Mutating a nanobody against Cas2

The target is the CRISPR-associated endoribonuclease Cas2 from Bacillales.

Target sequence: MIRVICYDVKDDKRRNKLFKFLKDYGQWVQYSVFELKCSDIEWIQVEHRLKSMLSGDDSLCVYQLCKSCTKKIHYDQKLSENLKEQQTNIM

Starting nanobody, numbered sequentially along the chain: QVQLVESGGGLVQAGGSLRLSCTASGYTSGIKVMAWYRQAPGKERELVAAISDGGTTGYADSVKGRFTISRDNTKNTVSLQMDSLKPEDTAVYYCNALQNDYERRETYEFWGQGTQVTVSS

In silico complex, binder last:
């Protein structure tokens, strides 16, 4: 199961802080899209840390995907290669 | 700034119950998440249960159905009811709190000193 994090953060410094935080819990897919692979109990804490970084002008959308839906995610070849590199170099 | 004090640990036989309690004191405004962690000898500290200020709860798979977390926001107290205890539940249990400072856009984390829980076979 994964959570897909979609954000729209106006301020560059705030967006960079959010990006660095999300890299601790998941993989960057593309502009303003992360995939997090944290447990439900970890998510309770992660969600509140994320919300503390946001301003009223920002937006956050989270899609929680079940295991079967996760297996159906399609990445084009470029994204697939980038995600594999993140798995081997980040962690 | 925030002090967390645990109580309720002790020795109990397998199948028994304990109730842990943790009270936050000091500047407690903005505490959003309270949680219980545990650490057995030679193992890493693990997150056991968490509860938000809105009442959303989560549990580690190893304790689901046996442990219940609850919170009193007016007293800044979190409790962990531990039922059907097993020897593998033996650990030091730590209270944890996350505090948001919305003006600075910061989250602060606080830990208690821990309380020993020992489950004998």
């Amino acid at each position: 199961m994964i959570r897909v994090i979609c954000y729209d953060v106006k301020d560059d410094k705030r967006r960079n802080k959010l990006f660095k935080f999300l890299k601790d819990y998941g993989q960057w897919v593309q502009y303003s899209v992360f995939e997090l692979k944290c447990s439900d109990i970890e998510w309770i804490q992660v969600e509140h840390r994320l919300k503390s970084m946001l301003s009223g002008d920002d937006s956050l959308c989270v899609y929680q995907l079940c295991k079967s839906c996760t297996k159906k995610i399609h990445y084009d070849q470029k994204l697939s290669e980038n995600l594999k590199e993140q798995q081997t170099n980040i962690m | 700034q925030v002090q967390l004090v645990e109580s309720g640990g002790g020795l109990v036989q397998a199948g028994g119950s304990l109730r842990l309690s943790c009270t936050a004191s000091g500047y407690t405004s903005g505490i959003k998440v309270m949680a219980w962690y545990r650490q057995a000898p030679g193992k890493e500290r693990e997150l056991v249960a968490a509860i938000s200020d809105g009442g959303t709860t989560g549990y580690a798979d190893s304790v689901k159905g046996r442990f219940t977390i609850s919170r009193d926001n007016t007293k800044n107290t979190v409790s962990l009811q531990m039922d059907s205890l097993k020897p593998e539940d033996t650990a030091v249990y730590y209270c944890n709190a996350l505090q948001n400072d919305y003006e600075r856009r910061e989250t602060y984390e606080f830990w208690g000193q821990g309380t020993q829980v020992t489950v004998s076979s």

All structures and binding effects here are computed rather than measured, and may be mistaken.

Round 1 evaluates Leu98Phe in the binder's CDR3. Predicted verdict: a loss. Leu98 rests against target Gln45 and Arg49, whereas the phenylalanine variant cannot be placed reliably on the target. The rigid ring may be too large for a space that suits a branched aliphatic chain. The starting design remains the running best.

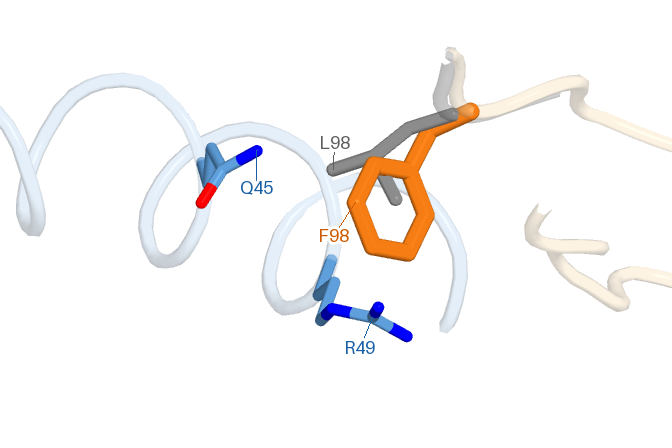
Leu98Phe laid onto the earlier design's pose, with the old side chain gray, the new one orange, and target Gln45 and Arg49 blue. Only one of the repeated predictions is pictured each time, with dashes for its possible hydrogen bonds; the discussion ignores those that don't recur across predictions.

In round 2, the predicted outcome of Glu106Arg in CDR3 is no real change in binding. Glu106 forms a salt bridge with target Lys17, while the arginine only grazes target Ser52. Since reversing the charge costs so little, that bridge probably contributes little overall. The binder keeps Glu106.

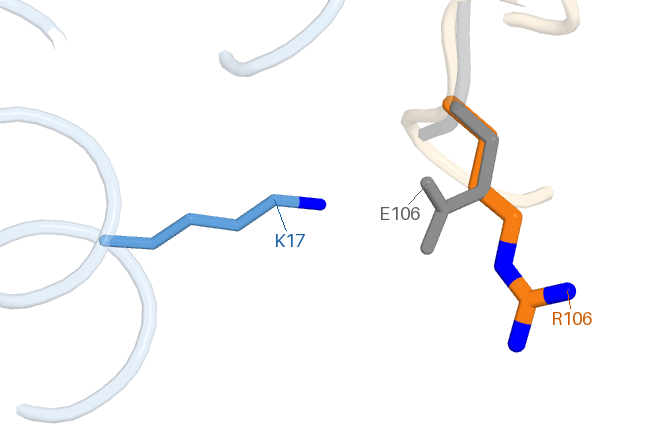
Glu106Arg in the binder, shown with target Lys17.

For round 3, the thing to know about Gly30Asn in CDR1 is that it strengthens the modelled interaction. Neither residue holds a lasting contact with the target, but binder Val33 now also rests against target Gln45. Replacing a flexible glycine may restrict the loop to a more useful shape, though that is only an inference. Asn30 is carried forward.

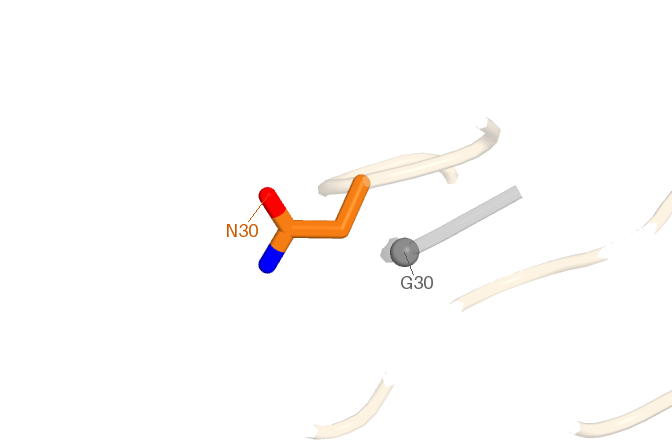
Gly30Asn in the binder, with no target residue near enough to draw.

In round 4, the likely effect of Ser29Phe, also in CDR1, is that predicted binding gets stronger. A small hydroxyl side chain becomes a large aromatic one, yet neither engages the target steadily, so the contacts do not explain the gain. Phe29 joins Asn30 in the running best.

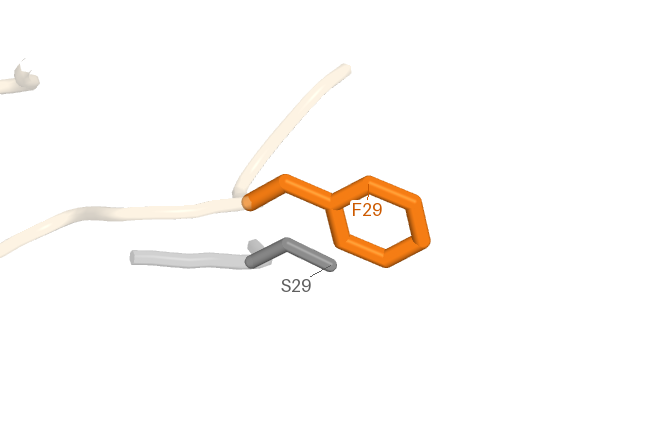
Ser29Phe in the binder, with no target residue within drawing range.

In round 5, Gly58Leu in CDR2 produces much looser predicted binding than the running best. Gly58 lies just within reach of target Ile41 and Ile44, and with leucine there is no dependable model of the complex. Those isoleucines would suit a hydrophobic partner chemically, so the likelier problem is a lack of room. Gly58 stays.

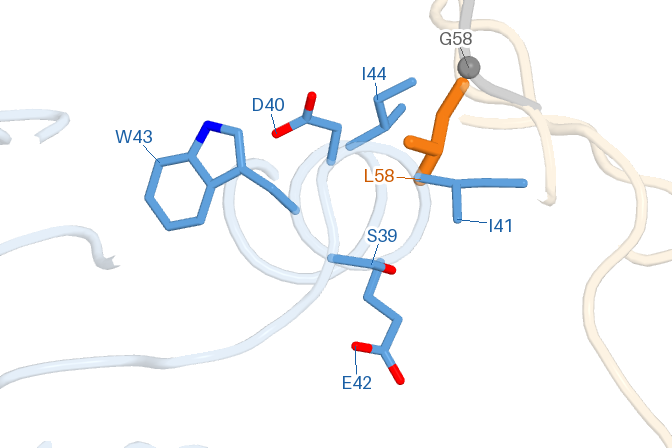
Gly58Leu laid onto the earlier design's pose, beside the target stretch from Ser39 to Ile44.

In the Asn100Leu variant of round 6, the computed interaction is greatly weakened. Asn100, in CDR3, hydrogen-bonds to the backbone of target His48 and lies against target Ser52. Leucine is similar in size but has no polar group to make that bond, which plausibly explains why the variant finds no convincing placement. The mutation is dropped.

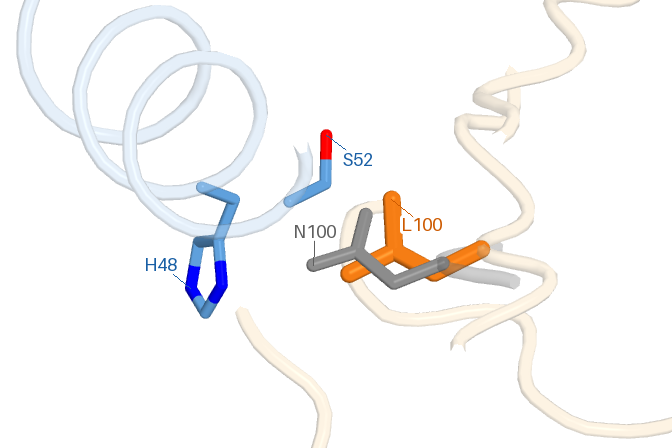
Asn100Leu in the binder, shown with target His48 and Ser52.

Round 7 evaluates Leu98Phe again, now alongside Phe29 and Asn30. Predicted verdict: a large loss. The leucine's fit against target Gln45 and Arg49 once more gives way to an uncertain complex. The CDR1 mutations do not appear to make room for a ring here, and Leu98 stays.

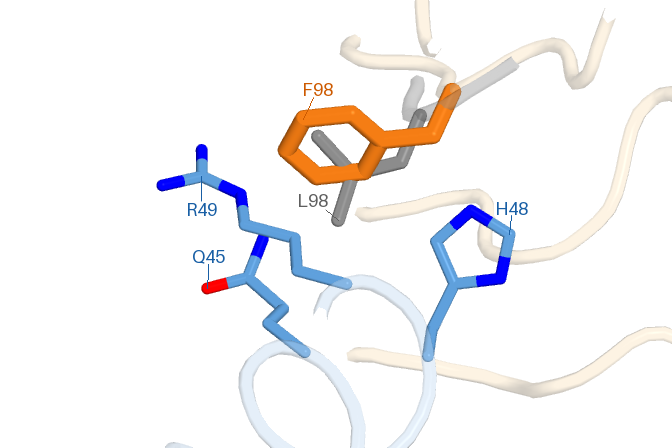
Leu98Phe in the binder, shown with target Gln45, His48 and Arg49.

In round 8, the outcome of Arg105Gly in CDR3 is a large loss of predicted binding. Arg105 leans on target Met53, sits near the like-charged target Arg14, and hydrogen-bonds through its backbone to target Lys17. Glycine keeps only the backbone bond. Any relief from charge repulsion seems outweighed by lost packing, and perhaps by a floppier loop. Arg105 is retained.

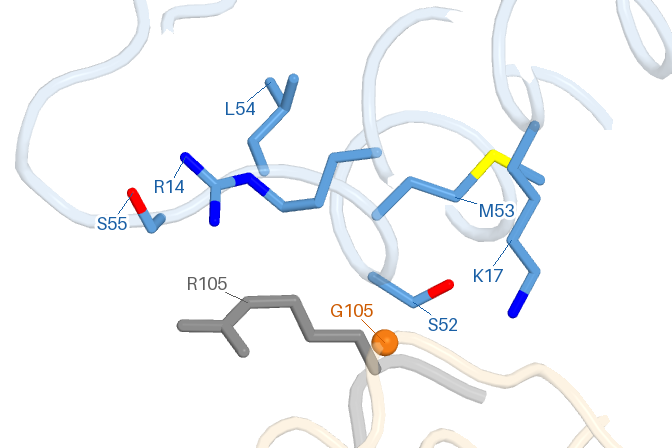
Arg105Gly in the binder, shown with target Arg14, Lys17 and Ser52 through Ser55.

For round 9, the thing to know about Asn100Tyr is that it sharply weakens the predicted interaction. The variant has no trustworthy bound arrangement, so its contacts cannot be read. Tyrosine can form hydrogen bonds, but its hydroxyl probably sits too far out to replace the asparagine's bond to the backbone of target His48. Asn100 stays.

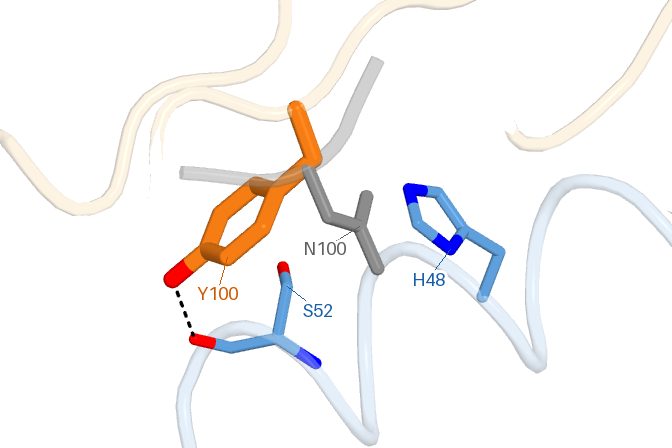
Asn100Tyr in the binder, beside target His48 and Ser52.

In round 10, the expected effect of Tyr59Asp in CDR2 is that binding gets neither stronger nor weaker. Both residues merely brush target Ile41. Tolerating a swap from a large aromatic to a small acid suggests that this side chain is peripheral to the interface. The running best keeps Tyr59.

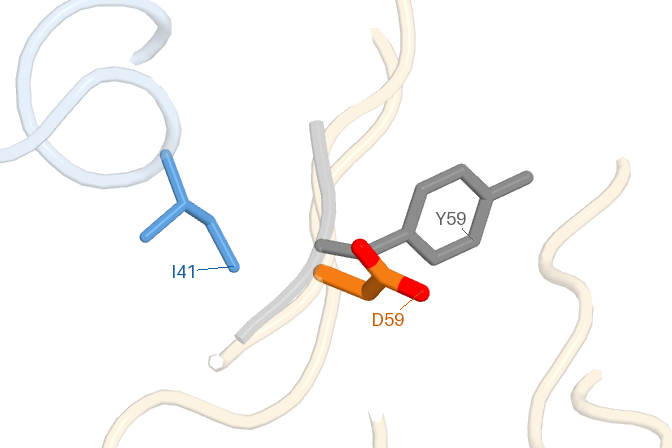
Tyr59Asp in the binder, shown with target Ile41.

In round 11, Ser52Asp in the binder's CDR2 produces tighter predicted binding than the running best. The serine only skims target Ile44 and His48, whereas aspartate hydrogen-bonds to His48 and settles against it. Its carboxylate reaches a little farther than the hydroxyl and is a good acceptor for an imidazole NH, which likely accounts for the gain. Asp52 is carried forward with Phe29 and Asn30.

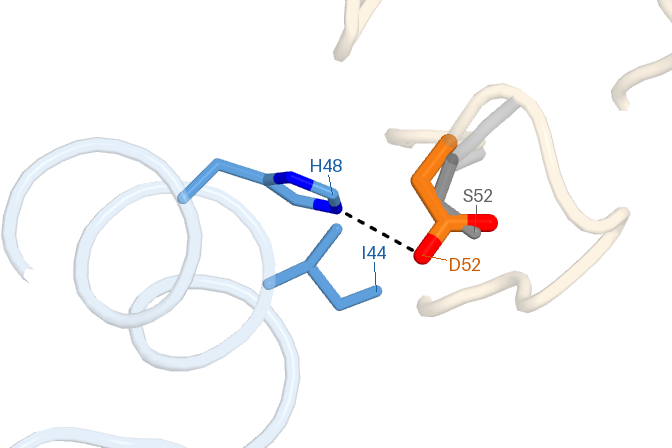
Ser52Asp in the binder, shown with target Ile44 and His48.

In the binder's Asp52Glu variant of round 12, the modelled interaction is weakened. Glutamate keeps the hydrogen bond to target His48 but not the close packing, and binder Thr56 loses its contact with target Ile44. The charge is unchanged, so the extra methylene seems to spoil the local fit. Asp52 stays.

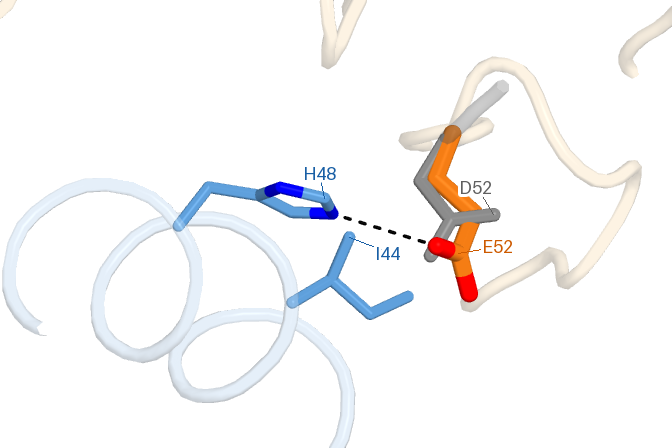
Asp52Glu in the binder, beside target Ile44 and His48.

Round 13 evaluates Lys32Tyr in CDR1. Predicted verdict: a large loss. Both side chains lie against target His48, but contacts elsewhere come apart. Binder Val33 leaves target Gln45, binder Thr56 leaves target Ile44, and binder Asn100 loses its bond to the target His48 backbone. A stiff ring in place of a flexible chain may shift how the nanobody sits on the helix. Lys32 is retained.

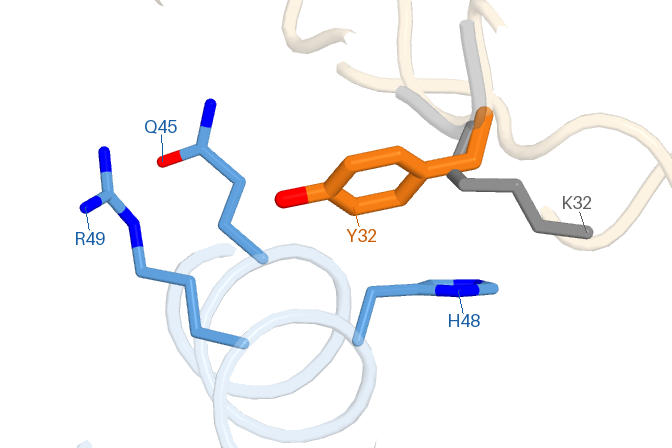
Lys32Tyr in the binder, shown with target Gln45, His48 and Arg49.

In round 14, the predicted outcome of Arg105Leu is no real change in binding. In the running best, Arg105 touches target Met53 and, despite their shared charge, target Arg14. Leucine contacts target Arg14, Ser52 and Leu54 and keeps the backbone bond to target Lys17. Taken with the glycine result, this suggests that the position needs a side chain that packs, with charge mattering less. Arg105 stays.

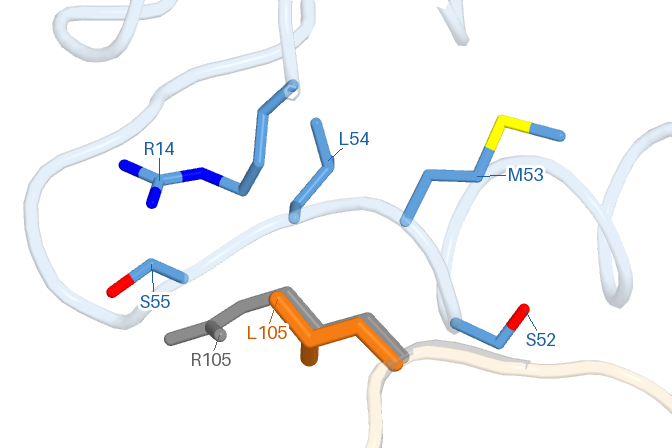
Arg105Leu in the binder, shown with target Arg14 and Ser52 through Ser55.

For round 15, the thing to know about Thr107Val in CDR3 is that it greatly weakens the computed interaction. Valine has nearly the shape of threonine and still rests on target Arg49, but it cannot keep the hydrogen bond to target Ser52. Binder Asn100 also loses contact with that serine. So close a swap points to the hydroxyl as the important group. Thr107 is kept.

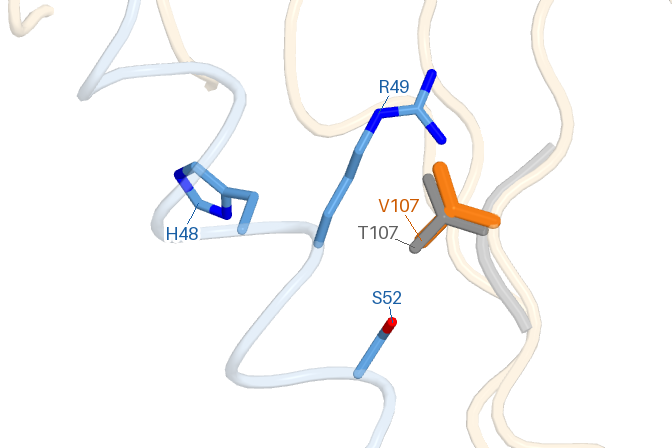
Thr107Val in the binder, shown with target His48, Arg49 and Ser52.

In round 16, the expected effect of Thr56Arg in CDR2 is that binding stays about the same. Arginine preserves the threonine's contact with target Ile44 and adds a salt bridge to target Glu47, while binder Ala50 slips away from that isoleucine. The changes may cancel, or the new bridge may simply be worth little. The running best keeps Thr56.

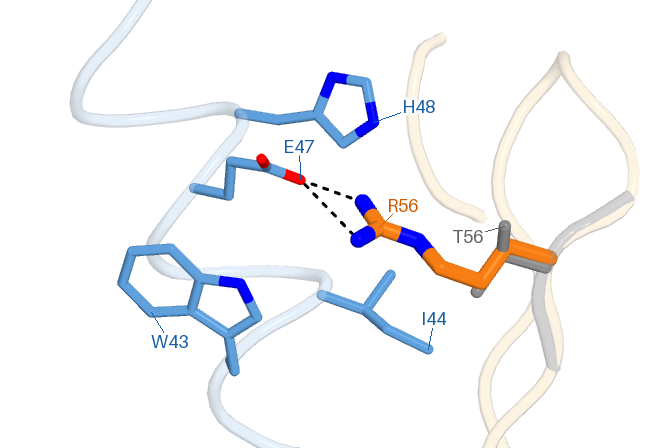
Thr56Arg in the binder, shown with target Trp43, Ile44, Glu47 and His48.

In round 17, Thr56Gly produces far looser predicted binding than the running best. Glycine removes the side chain that covers target Ile44, and the variant's position on the target becomes uncertain. Threonine and arginine both offer carbon atoms to that isoleucine, so this packing probably matters, although added loop flexibility could contribute too. The mutation is dropped.

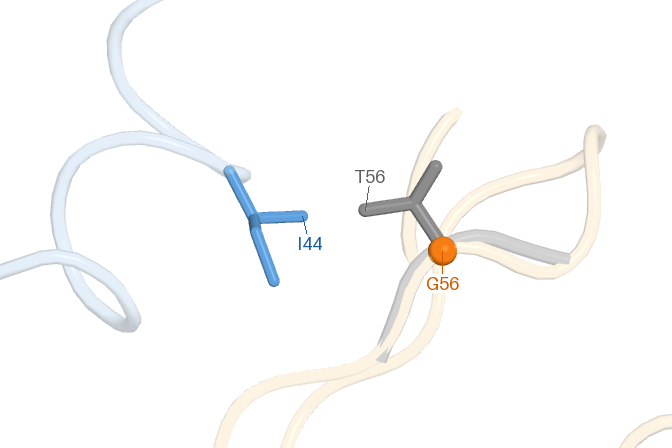
Thr56Gly laid onto the earlier design's pose, beside target Ile44.

In round 18, with Asn100Tyr now tried alongside binder Asp52, the predicted interaction is again greatly weakened. This time the contacts can be read: tyrosine touches target Ser52 but lacks the bond to the target His48 backbone. Binder Val33, Thr56 and Tyr102 also part from target Gln45, Ile44 and Ser52, respectively. The ring appears both to remove an anchor and to disturb the wider fit. Asn100 stays.

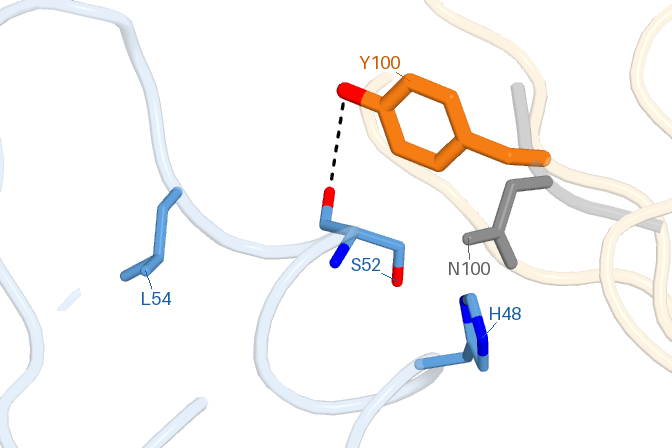
Asn100Tyr in the binder, shown with target His48, Ser52 and Leu54.

Round 19 evaluates Glu109Asp in CDR3. Predicted verdict: a loss. Either acid forms a salt bridge with target Arg49, but with aspartate, binder Ala50 no longer meets target Ile44. Holding the bridge with a shorter side chain may pull the nanobody out of its preferred position. Glu109 is retained.

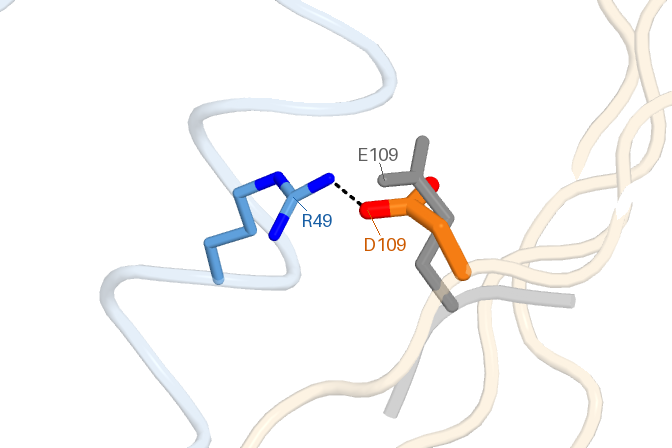
Glu109Asp in the binder, shown with target Arg49.

The best design overall carries Ser29Phe, Gly30Asn and Ser52Asp. It is predicted to bind far better than the starting nanobody, with moderate confidence in the modelled interface.

Final sequence: QVQLVESGGGLVQAGGSLRLSCTASGYTFNIKVMAWYRQAPGKERELVAAIDDGGTTGYADSVKGRFTISRDNTKNTVSLQMDSLKPEDTAVYYCNALQNDYERRETYEFWGQGTQVTVSS

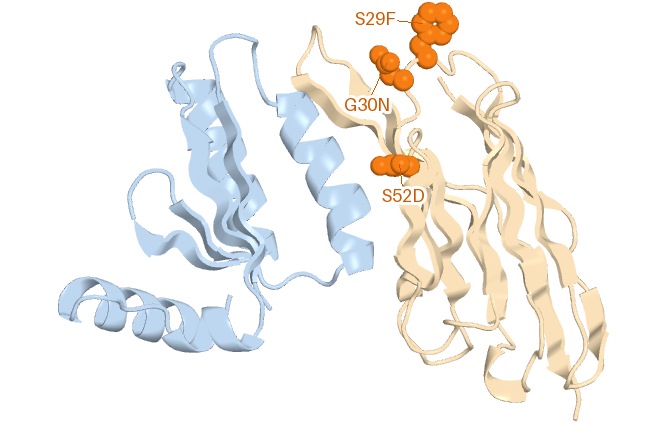
The whole final complex, with the target pale blue, the binder pale orange, and side chains that differ from the start as orange spheres.

The predictions favor a binder that fits closely along the target's helical stretch from Ile41 to Met53. At the hydrophobic end, binder Val33, Leu47, Ala50 and Thr56 cover the patch formed by target Ile41 and Ile44. Binder position 56 wants a side chain that reaches this patch, with threonine or arginine serving, while position 58 fares much better as glycine than as leucine.

Farther along, they favor polar groups of well-matched length: binder Asp52 for target His48, the amide of binder Asn100 for that histidine's backbone, the hydroxyl of binder Thr107 for target Ser52, and binder Glu109 for target Arg49. Binder Tyr37 and Asn96 hydrogen-bond to target Gln45, though their importance is untested. Binder position 105 wants enough bulk to pack, from arginine or leucine, and positions 59 and 106 tolerate the swaps tried. In CDR1, Phe29 and Asn30 are favored without steady target contact of their own.

The predictions argue against aromatic rings at binder positions 32, 98 and 100, nonpolar look-alikes at 100 and 107, and glycine at 56 or 105. They also disfavor lengthening the binder's acid at 52 or shortening the one at 109, even though the hydrogen bond or salt bridge survives.